Reshaping a helical minibinder against gas vesicle protein GvpG

The target is gas vesicle protein GvpG from Spirochaetaceae: MSVNIRDLLKEYDLEIDDLRWYLSIQMTERLLTYREEPLLLTELIWRGTLGDELYDMEERYLRESQEQMDRGVLDETRVREQLNQALRARRLRHR

The starting binder has 73 residues: MTREELEKRLQEKIEEFFDNLELRNDAHYAAFVAKKENKKEYKKYKKLVKKYGKILRKLAKEMNEIVKELKKL

In silico complex, binder last:
Amino acid sequence: MSVNIRDLLKEYDLEIDDLRWYLSIQMTERLLTYREEPLLLTELIWRGTLGDELYDMEERYLRESQEQMDRGVLDETRVREQLNQALRARRLRHR
Amino acid sequence: MTREELEKRLQEKIEEFFDNLELRNDAHYAAFVAKKENKKEYKKYKKLVKKYGKILRKLAKEMNEIVKELKKL
Repeated sequence: MSVNIRDLLKEYDLEIDDLRWYLSIQMTERLLTYREEPLLLTELIWRGTLGDELYDMEERYLRESQEQMDRGVLDETRVREQLNQALRARRLRHR
Repeated sequence: MTREELEKRLQEKIEEFFDNLELRNDAHYAAFVAKKENKKEYKKYKKLVKKYGKILRKLAKEMNEIVKELKKL
């Protein structure tokens, strides 16, 4: 039986909406790796992230993570590592 | 338009895209900070996130149109 992702979020005192900031940073960093390939970068931006409709990143994250855990591809330890990384990034960011 | 002109325009739009993406990320962070402390500020920054989202969608469309033109050459 896999662990429920929503229960893990509660354990870390996180709400689903808290992931929007973290996921947006991750997306930005990924897109920057394609700066030297403008045609590919444009295709990735247009098709996947910002096409004709707003994408709901936190609901997609939860659905995909839960599906991967249910299939045994993603385990609880890895998910906890991802959540800890998000919390550390928030504490270390100085603006 | 020549290939060189289209490529220059594409790079300019890519720069605008990343500039506005950074502004949206700043608004996301401000909303995250305000969420439990100041409901009025939270709503303000959520509106900014949506505003920059519309700008990013417009830029993505313009970039895609330039790529379509490049593929015709």

The site is mostly helical. A charged patch on the target, including Glu15, Asp17 and Arg20, adjoins Trp21 and leads past Ser24 and Thr28 to a largely nonpolar surface containing Leu31, Pro38, Leu41, Ile45 and Trp46. The binder covers it with two helices. All structures and outcomes here are computer predictions, not laboratory measurements.

Each candidate makes several swaps in the incumbent, the best binder so far, and is compared with it. An outcome therefore belongs to the whole set of swaps.

The first candidate carries E22Y, H28L and N64Q. Binder Glu22 has no steady partner, His28 rests on target Arg20 and Trp21, and Asn64 lies against target Trp46. The set is predicted to be harmless, with no gain, and the starting design stays. Leu28 and Gln64 keep the old contacts, while Tyr22 reaches target Thr28. These positions appear to tolerate the substitutes.

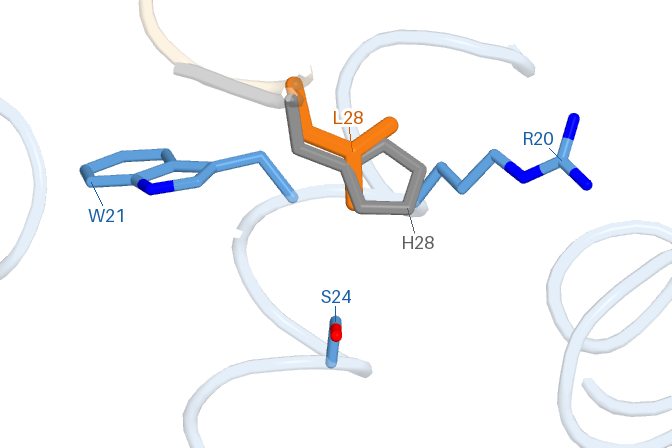
H28L beside target Arg20, Trp21 and Ser24, with the old side chain gray, the new one orange and target residues blue. Dashes in these pictures mark polar contacts in a single prediction; the text goes by what most predictions agree on, which may be fewer bonds.

Next come F17M, R24Y and F32Y. Binder Phe17 packs against target Ile45 and Leu50, Arg24 grazes target Ser24, Met27 and Leu50, and Phe32 covers target Asp18, Trp21 and Arg90. Predicted binding is weaker. Met17 keeps its partners and Tyr24 hydrogen-bonds to target Arg20, but Tyr32 leaves Trp21 for target Glu15, Asp17 and Asp18. Binder Lys35 loses its salt bridges to Glu15 and Asp18, and His28 slips off Trp21, which may outweigh the gains.

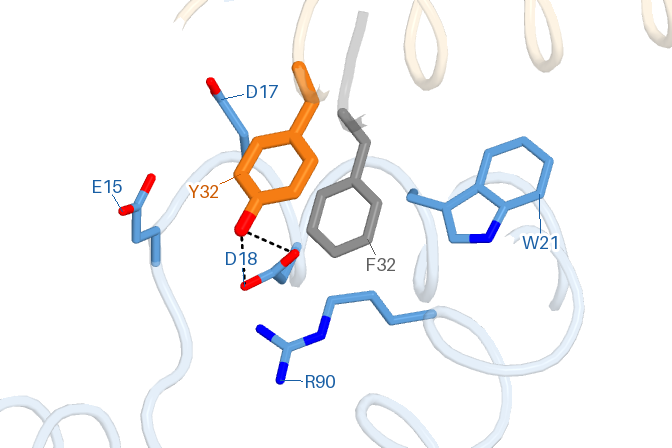
F32Y with target Glu15, Asp17, Asp18, Trp21 and Arg90.

Another candidate combines Q11E, F32S and N64Q. Binder Gln11 only brushes target Pro38, while Phe32 and Asn64 lie against target Trp21 and Trp46, respectively. This is a better predicted binder and becomes the incumbent. Glu11 and Gln64 make much the same contacts as before, and Ser32 settles against target Asp17. Binder Arg24 gains hydrogen bonds to target Ser24 and the Leu54 backbone, and Ile14 reaches target Arg35. A small polar residue at 32 may suit its acidic surroundings and let the helix seat more closely.

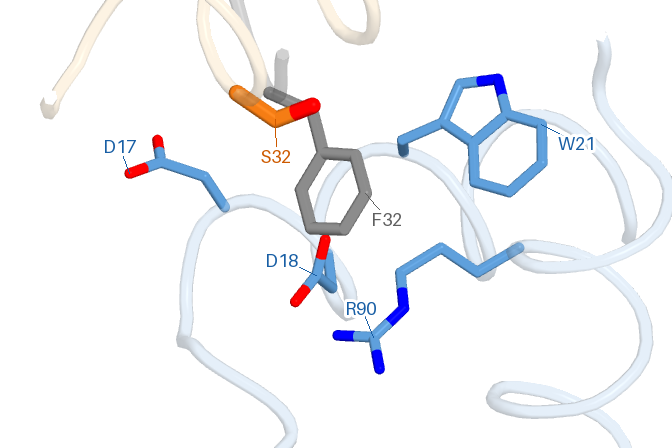
F32S with target Asp17, Asp18, Trp21 and Arg90.

E15I, K36A and V67R follow. Binder Glu15 lightly touches target Arg35, Lys36 in the loop pairs with target Glu15, and Val67 packs on target Leu39 and Thr42. The predicted effect is strongly negative. No reliable bound arrangement emerges, so new contacts cannot be read. Removing a salt bridge and forcing a long, charged side chain into a compact nonpolar contact are both plausible causes.

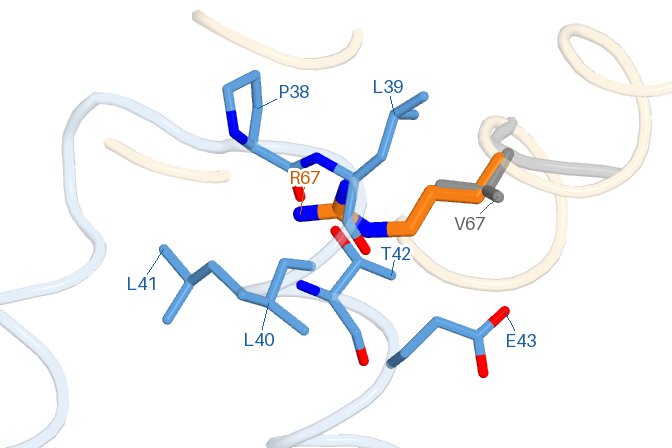
V67R laid onto the incumbent's pose, near target Pro38, Leu39, Thr42 and Glu43.

The swaps N25S, D26S and L56T each shorten a side chain. Binder Asn25 hydrogen-bonds to target Ser24 and Thr28, Asp26 pairs with target Arg93, and Leu56 skims target Leu54. Predicted binding is much weaker. Ser25 only grazes its neighbors, Ser26 has no steady partner, and Thr56 remains marginal. Serine is probably too short to replace the polar links at the middle of the interface.

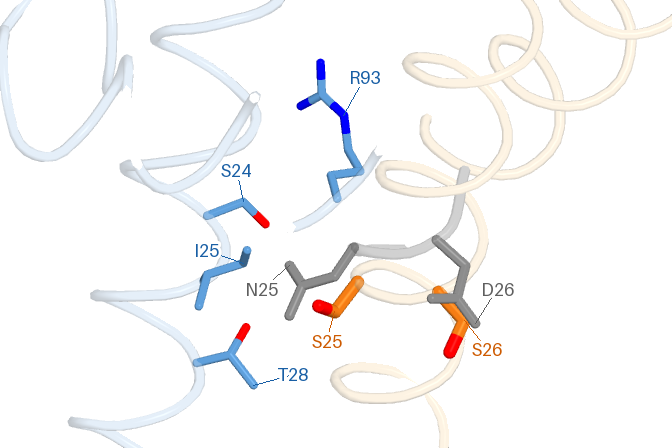
N25S and D26S with target Ser24, Ile25, Thr28 and Arg93.

Now consider K35I, Y42R and L56I. Binder Lys35 forms a salt bridge with target Asp17, Tyr42 leans on the same residue, and Leu56 is just within reach of target Leu54. Predicted binding is about the same, so the incumbent stands. Arg42 takes over the salt bridge, though close to the like charge of target Arg20. Ile35 packs on target Glu15 and Asp17, and Ile56 on Leu54. Gains and losses seem to cancel. Binder Asp26 loses its bridge to Arg93 here too, suggesting that its loss alone does not explain the previous result.

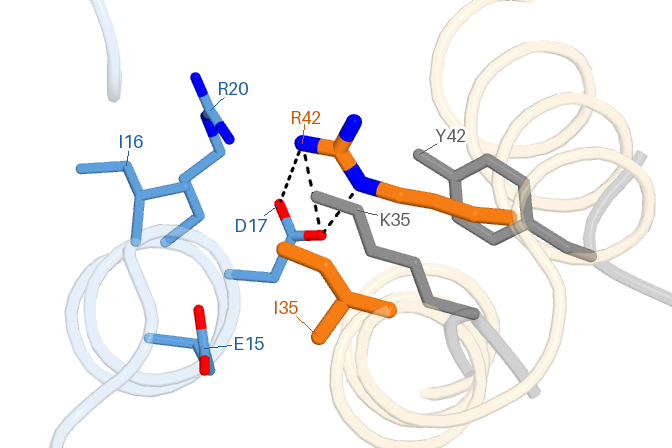
K35I and Y42R with target Glu15, Asp17 and Arg20.

The next set is E15K, K36I and Y42F. Binder Glu15 sits near target Arg35, Lys36 pairs with target Glu15, and Tyr42 contacts target Asp17. The set is predicted to be harmful. Lys15 and Ile36 find no steady partners, and Phe42 hardly reaches Asp17. The acidic patch probably prefers polar partners, and lysine at 15 may be repelled by Arg35.

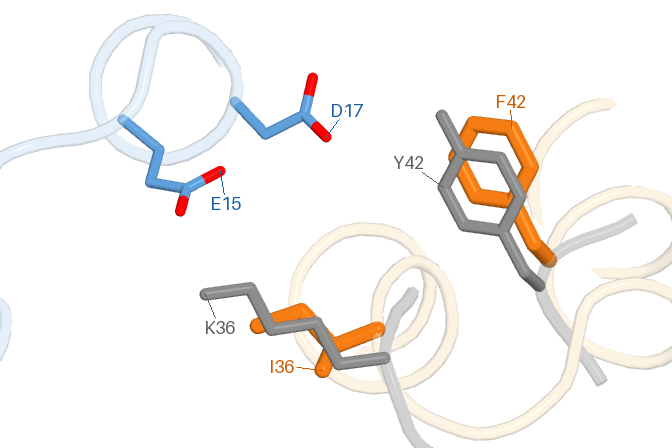
Y42F and K36I with target Glu15 and Asp17.

Y29V, Y42H and R57I alter both helices. Binder Tyr29 packs on target Trp21 and Arg93, Tyr42 on target Asp17, and Arg57 on target Tyr55. The result is a poorer predicted binder. Val29 keeps its partners and Ile57 adds target Leu54, but His42 loses contact. The salt bridges of binder Asp26 and Lys36 also disappear, so a looser hold on the charged residues may be responsible.

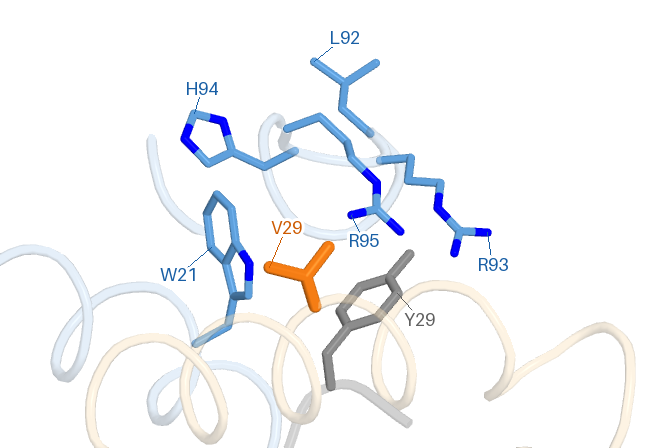
Y29V with target Trp21, Arg93 and His94.

F17T, S32G and L56A all remove bulk. Binder Phe17 rests on target Ile45, Ser32 touches target Asp17, and Leu56 grazes target Leu54. Predicted binding is far weaker. The replacements make only glancing contacts and the binder shifts, with Ile14, Phe18 and Leu21 leaving target Pro38, Arg35 and Thr28, respectively. Lost nonpolar volume probably undermines the fit, and glycine may also destabilize the helix.

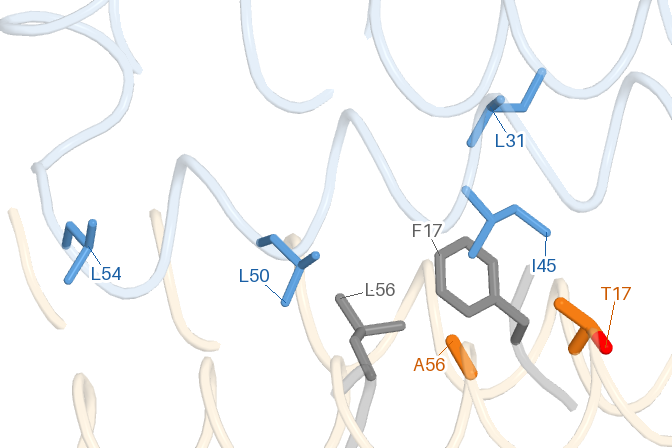
F17T and L56A with target Leu31, Ile45, Leu50 and Leu54.

Then come L10E, D26E and Y42W. Binder Leu10 lies on target Pro38, Asp26 pairs with target Arg93, and Tyr42 contacts target Asp17. The predicted effect is neutral, and the incumbent is kept. Glu10 hydrogen-bonds to target Thr42, Glu26 preserves the salt bridge, and Trp42 hydrogen-bonds to Asp17. Each finds a suitable partner, which likely explains the tolerance.

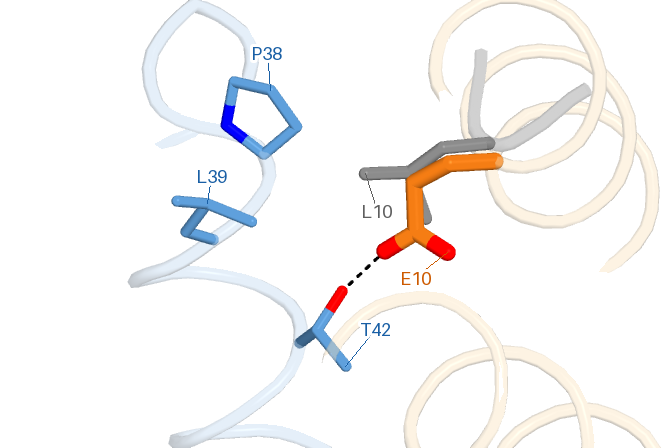
L10E with target Pro38, Leu39 and Thr42.

Another candidate carries E15D, H28L and V49E. Binder Glu15 is at the fringe of target Arg35, His28 packs on target Arg20 and Trp21, and Val49 has no steady partner. The set is predicted to be helpful, and this candidate becomes the incumbent. Asp15 forms a salt bridge with Arg35 and Glu49 with Arg20, while binder Lys46 now pairs with target Asp17. Leu28 preserves the old packing. Since H28L appeared earlier in a neutral set, the new charge pairs are the likelier source of the gain.

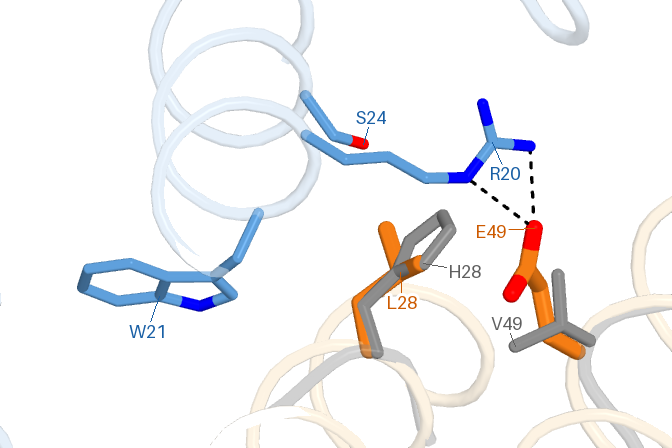
H28L and V49E with target Arg20, Trp21 and Ser24.

F17H, L21V and L70M are tried on this background. Binder Phe17 contacts target Ile45, Leu21 spans target Met27 and Thr28, and Leu70 brushes target Leu39. The predicted effect is negative. His17 keeps Ile45 and hydrogen-bonds to target Tyr55, and Met70 packs on Leu39. However, Val21 no longer reaches Met27, and binder Arg24 lets go of target Leu54. Thinner central packing may cost more than the added contacts repay.

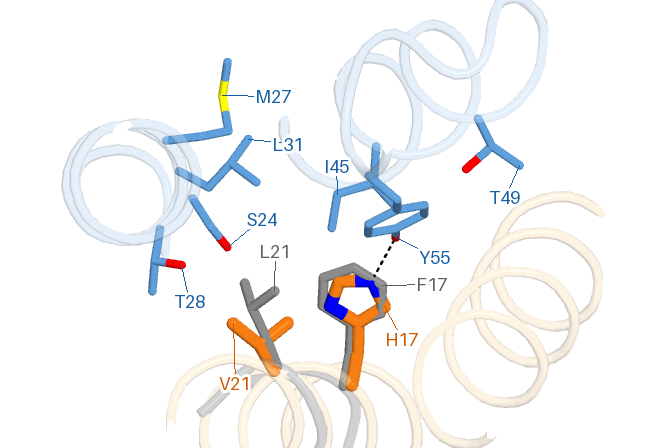
L21V and F17H with target Met27, Thr28, Ile45 and Tyr55.

The next swaps are K35L, L56F and K61R. Binder Lys35 pairs with target Asp17, Leu56 now packs on target Leu54, and Lys61 lies along target Trp46. This is a much poorer predicted binder. Arg61 keeps its contact, but Leu35 trades the salt bridge for packing on target Glu15, and Phe56 has no steady partner. Binder Arg24 again loses Leu54. Unlike the earlier K35I candidate, this one has no Arg42 to compensate, and the ring at 56 may fit poorly.

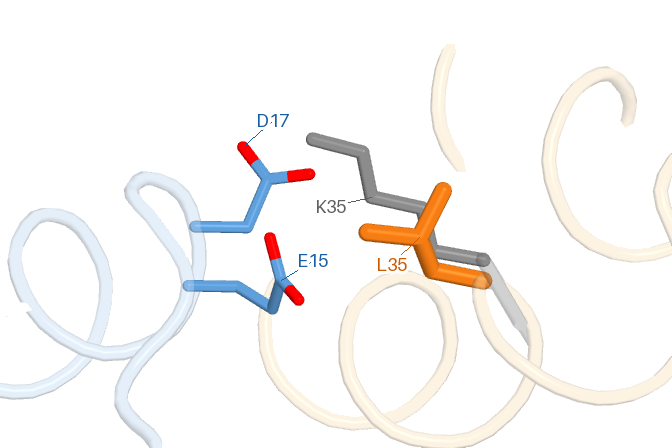
K35L with target Glu15 and Asp17.

D15N, R24K and L56M are chemically conservative. Binder Asp15 pairs with target Arg35, Arg24 hydrogen-bonds to target Ser24 and the Leu54 backbone, and Leu56 packs on Leu54. Predicted binding is weaker. Asn15 retains a hydrogen bond but lacks the charge, while Lys24 and Met56 barely reach Leu54. Lysine apparently cannot reproduce the bonds made by arginine's broad guanidinium group.

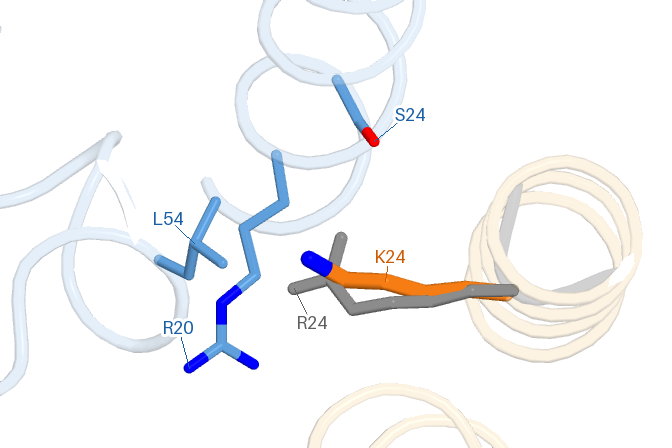
R24K with target Arg20, Ser24 and Leu54.

L21Y, Y29F and S32A all lie in the first helix. Binder Leu21 contacts target Met27 and Thr28, Tyr29 packs on target Trp21, Arg93 and His94 and hydrogen-bonds to His94, and Ser32 touches target Asp17. The set is predicted to be harmful. Ala32 keeps its contact, but Phe29, lacking the hydroxyl, loses His94. Tyr21 extends to target Leu54 as binder Arg24 stops packing there, suggesting that the larger ring crowds its neighbor.

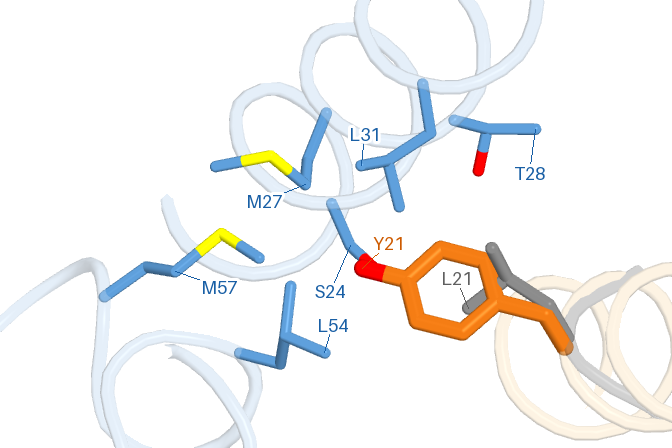
L21Y with target Met27, Thr28, Leu31 and Leu54.

F18Y, Y42L and K46E come next. Binder Phe18 nestles among target Leu31, Leu32, Arg35 and Leu41, while Tyr42 hydrogen-bonds to target Asp17 and Lys46 forms a salt bridge with it. The predicted effect is negative. Tyr18 gains a hydrogen bond to the Leu31 backbone but loses Arg35, and neither Leu42 nor Glu46 holds a target residue. Stripping these partners from Asp17 is a likely cause.

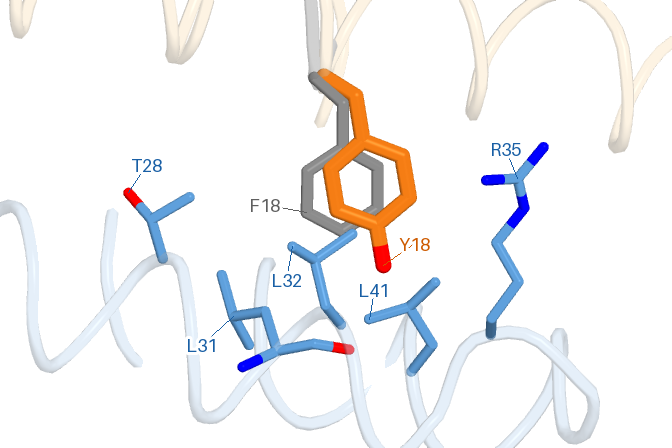
F18Y with target Leu31, Leu32, Arg35 and Leu41.

The best design overall carries Q11E, E15D, H28L, F32S, V49E and N64Q. It is a far better predicted binder than the start, with a confidently modelled interface in which binder Glu11 also pairs with target Arg35.

Its sequence is: MTREELEKRLEEKIDEFFDNLELRNDALYAASVAKKENKKEYKKYKKLEKKYGKILRKLAKEMQEIVKELKKL

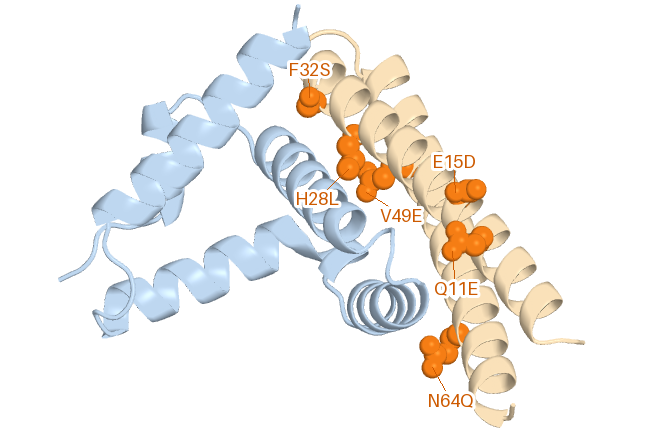
The whole final complex, with the target pale blue, the binder pale orange and side chains that differ from the start as orange spheres.

Although no swap is tested alone, the predictions favor a nonpolar core flanked by matched charges. Binder Ile14, Phe17, Phe18 and Leu21 cover the target surface from Met27 to Ile45. Val67 fits against target Leu39 and Thr42, Lys61 and Gln64 against target Trp46, and leucine or isoleucine at 56 against target Leu54. In the middle, the favored binder residues are Arg24, Asn25 and Tyr29 for hydrogen bonds, Leu28 for packing and a small, polar Ser32.

At the edges, the predictions favor acids at binder positions 11 and 15 for target Arg35, at 49 for target Arg20 and, less critically, at 26 for target Arg93. The target's Glu15 and Asp17 suit lysines at 35, 36 and 46, with tyrosine, tryptophan or arginine at 42. The changes to avoid are those seen in poorer predicted binders: shrinking the core, shortening Asn25, replacing Arg24, putting arginine at 67, and removing partners from the target's acidic patch without supplying others.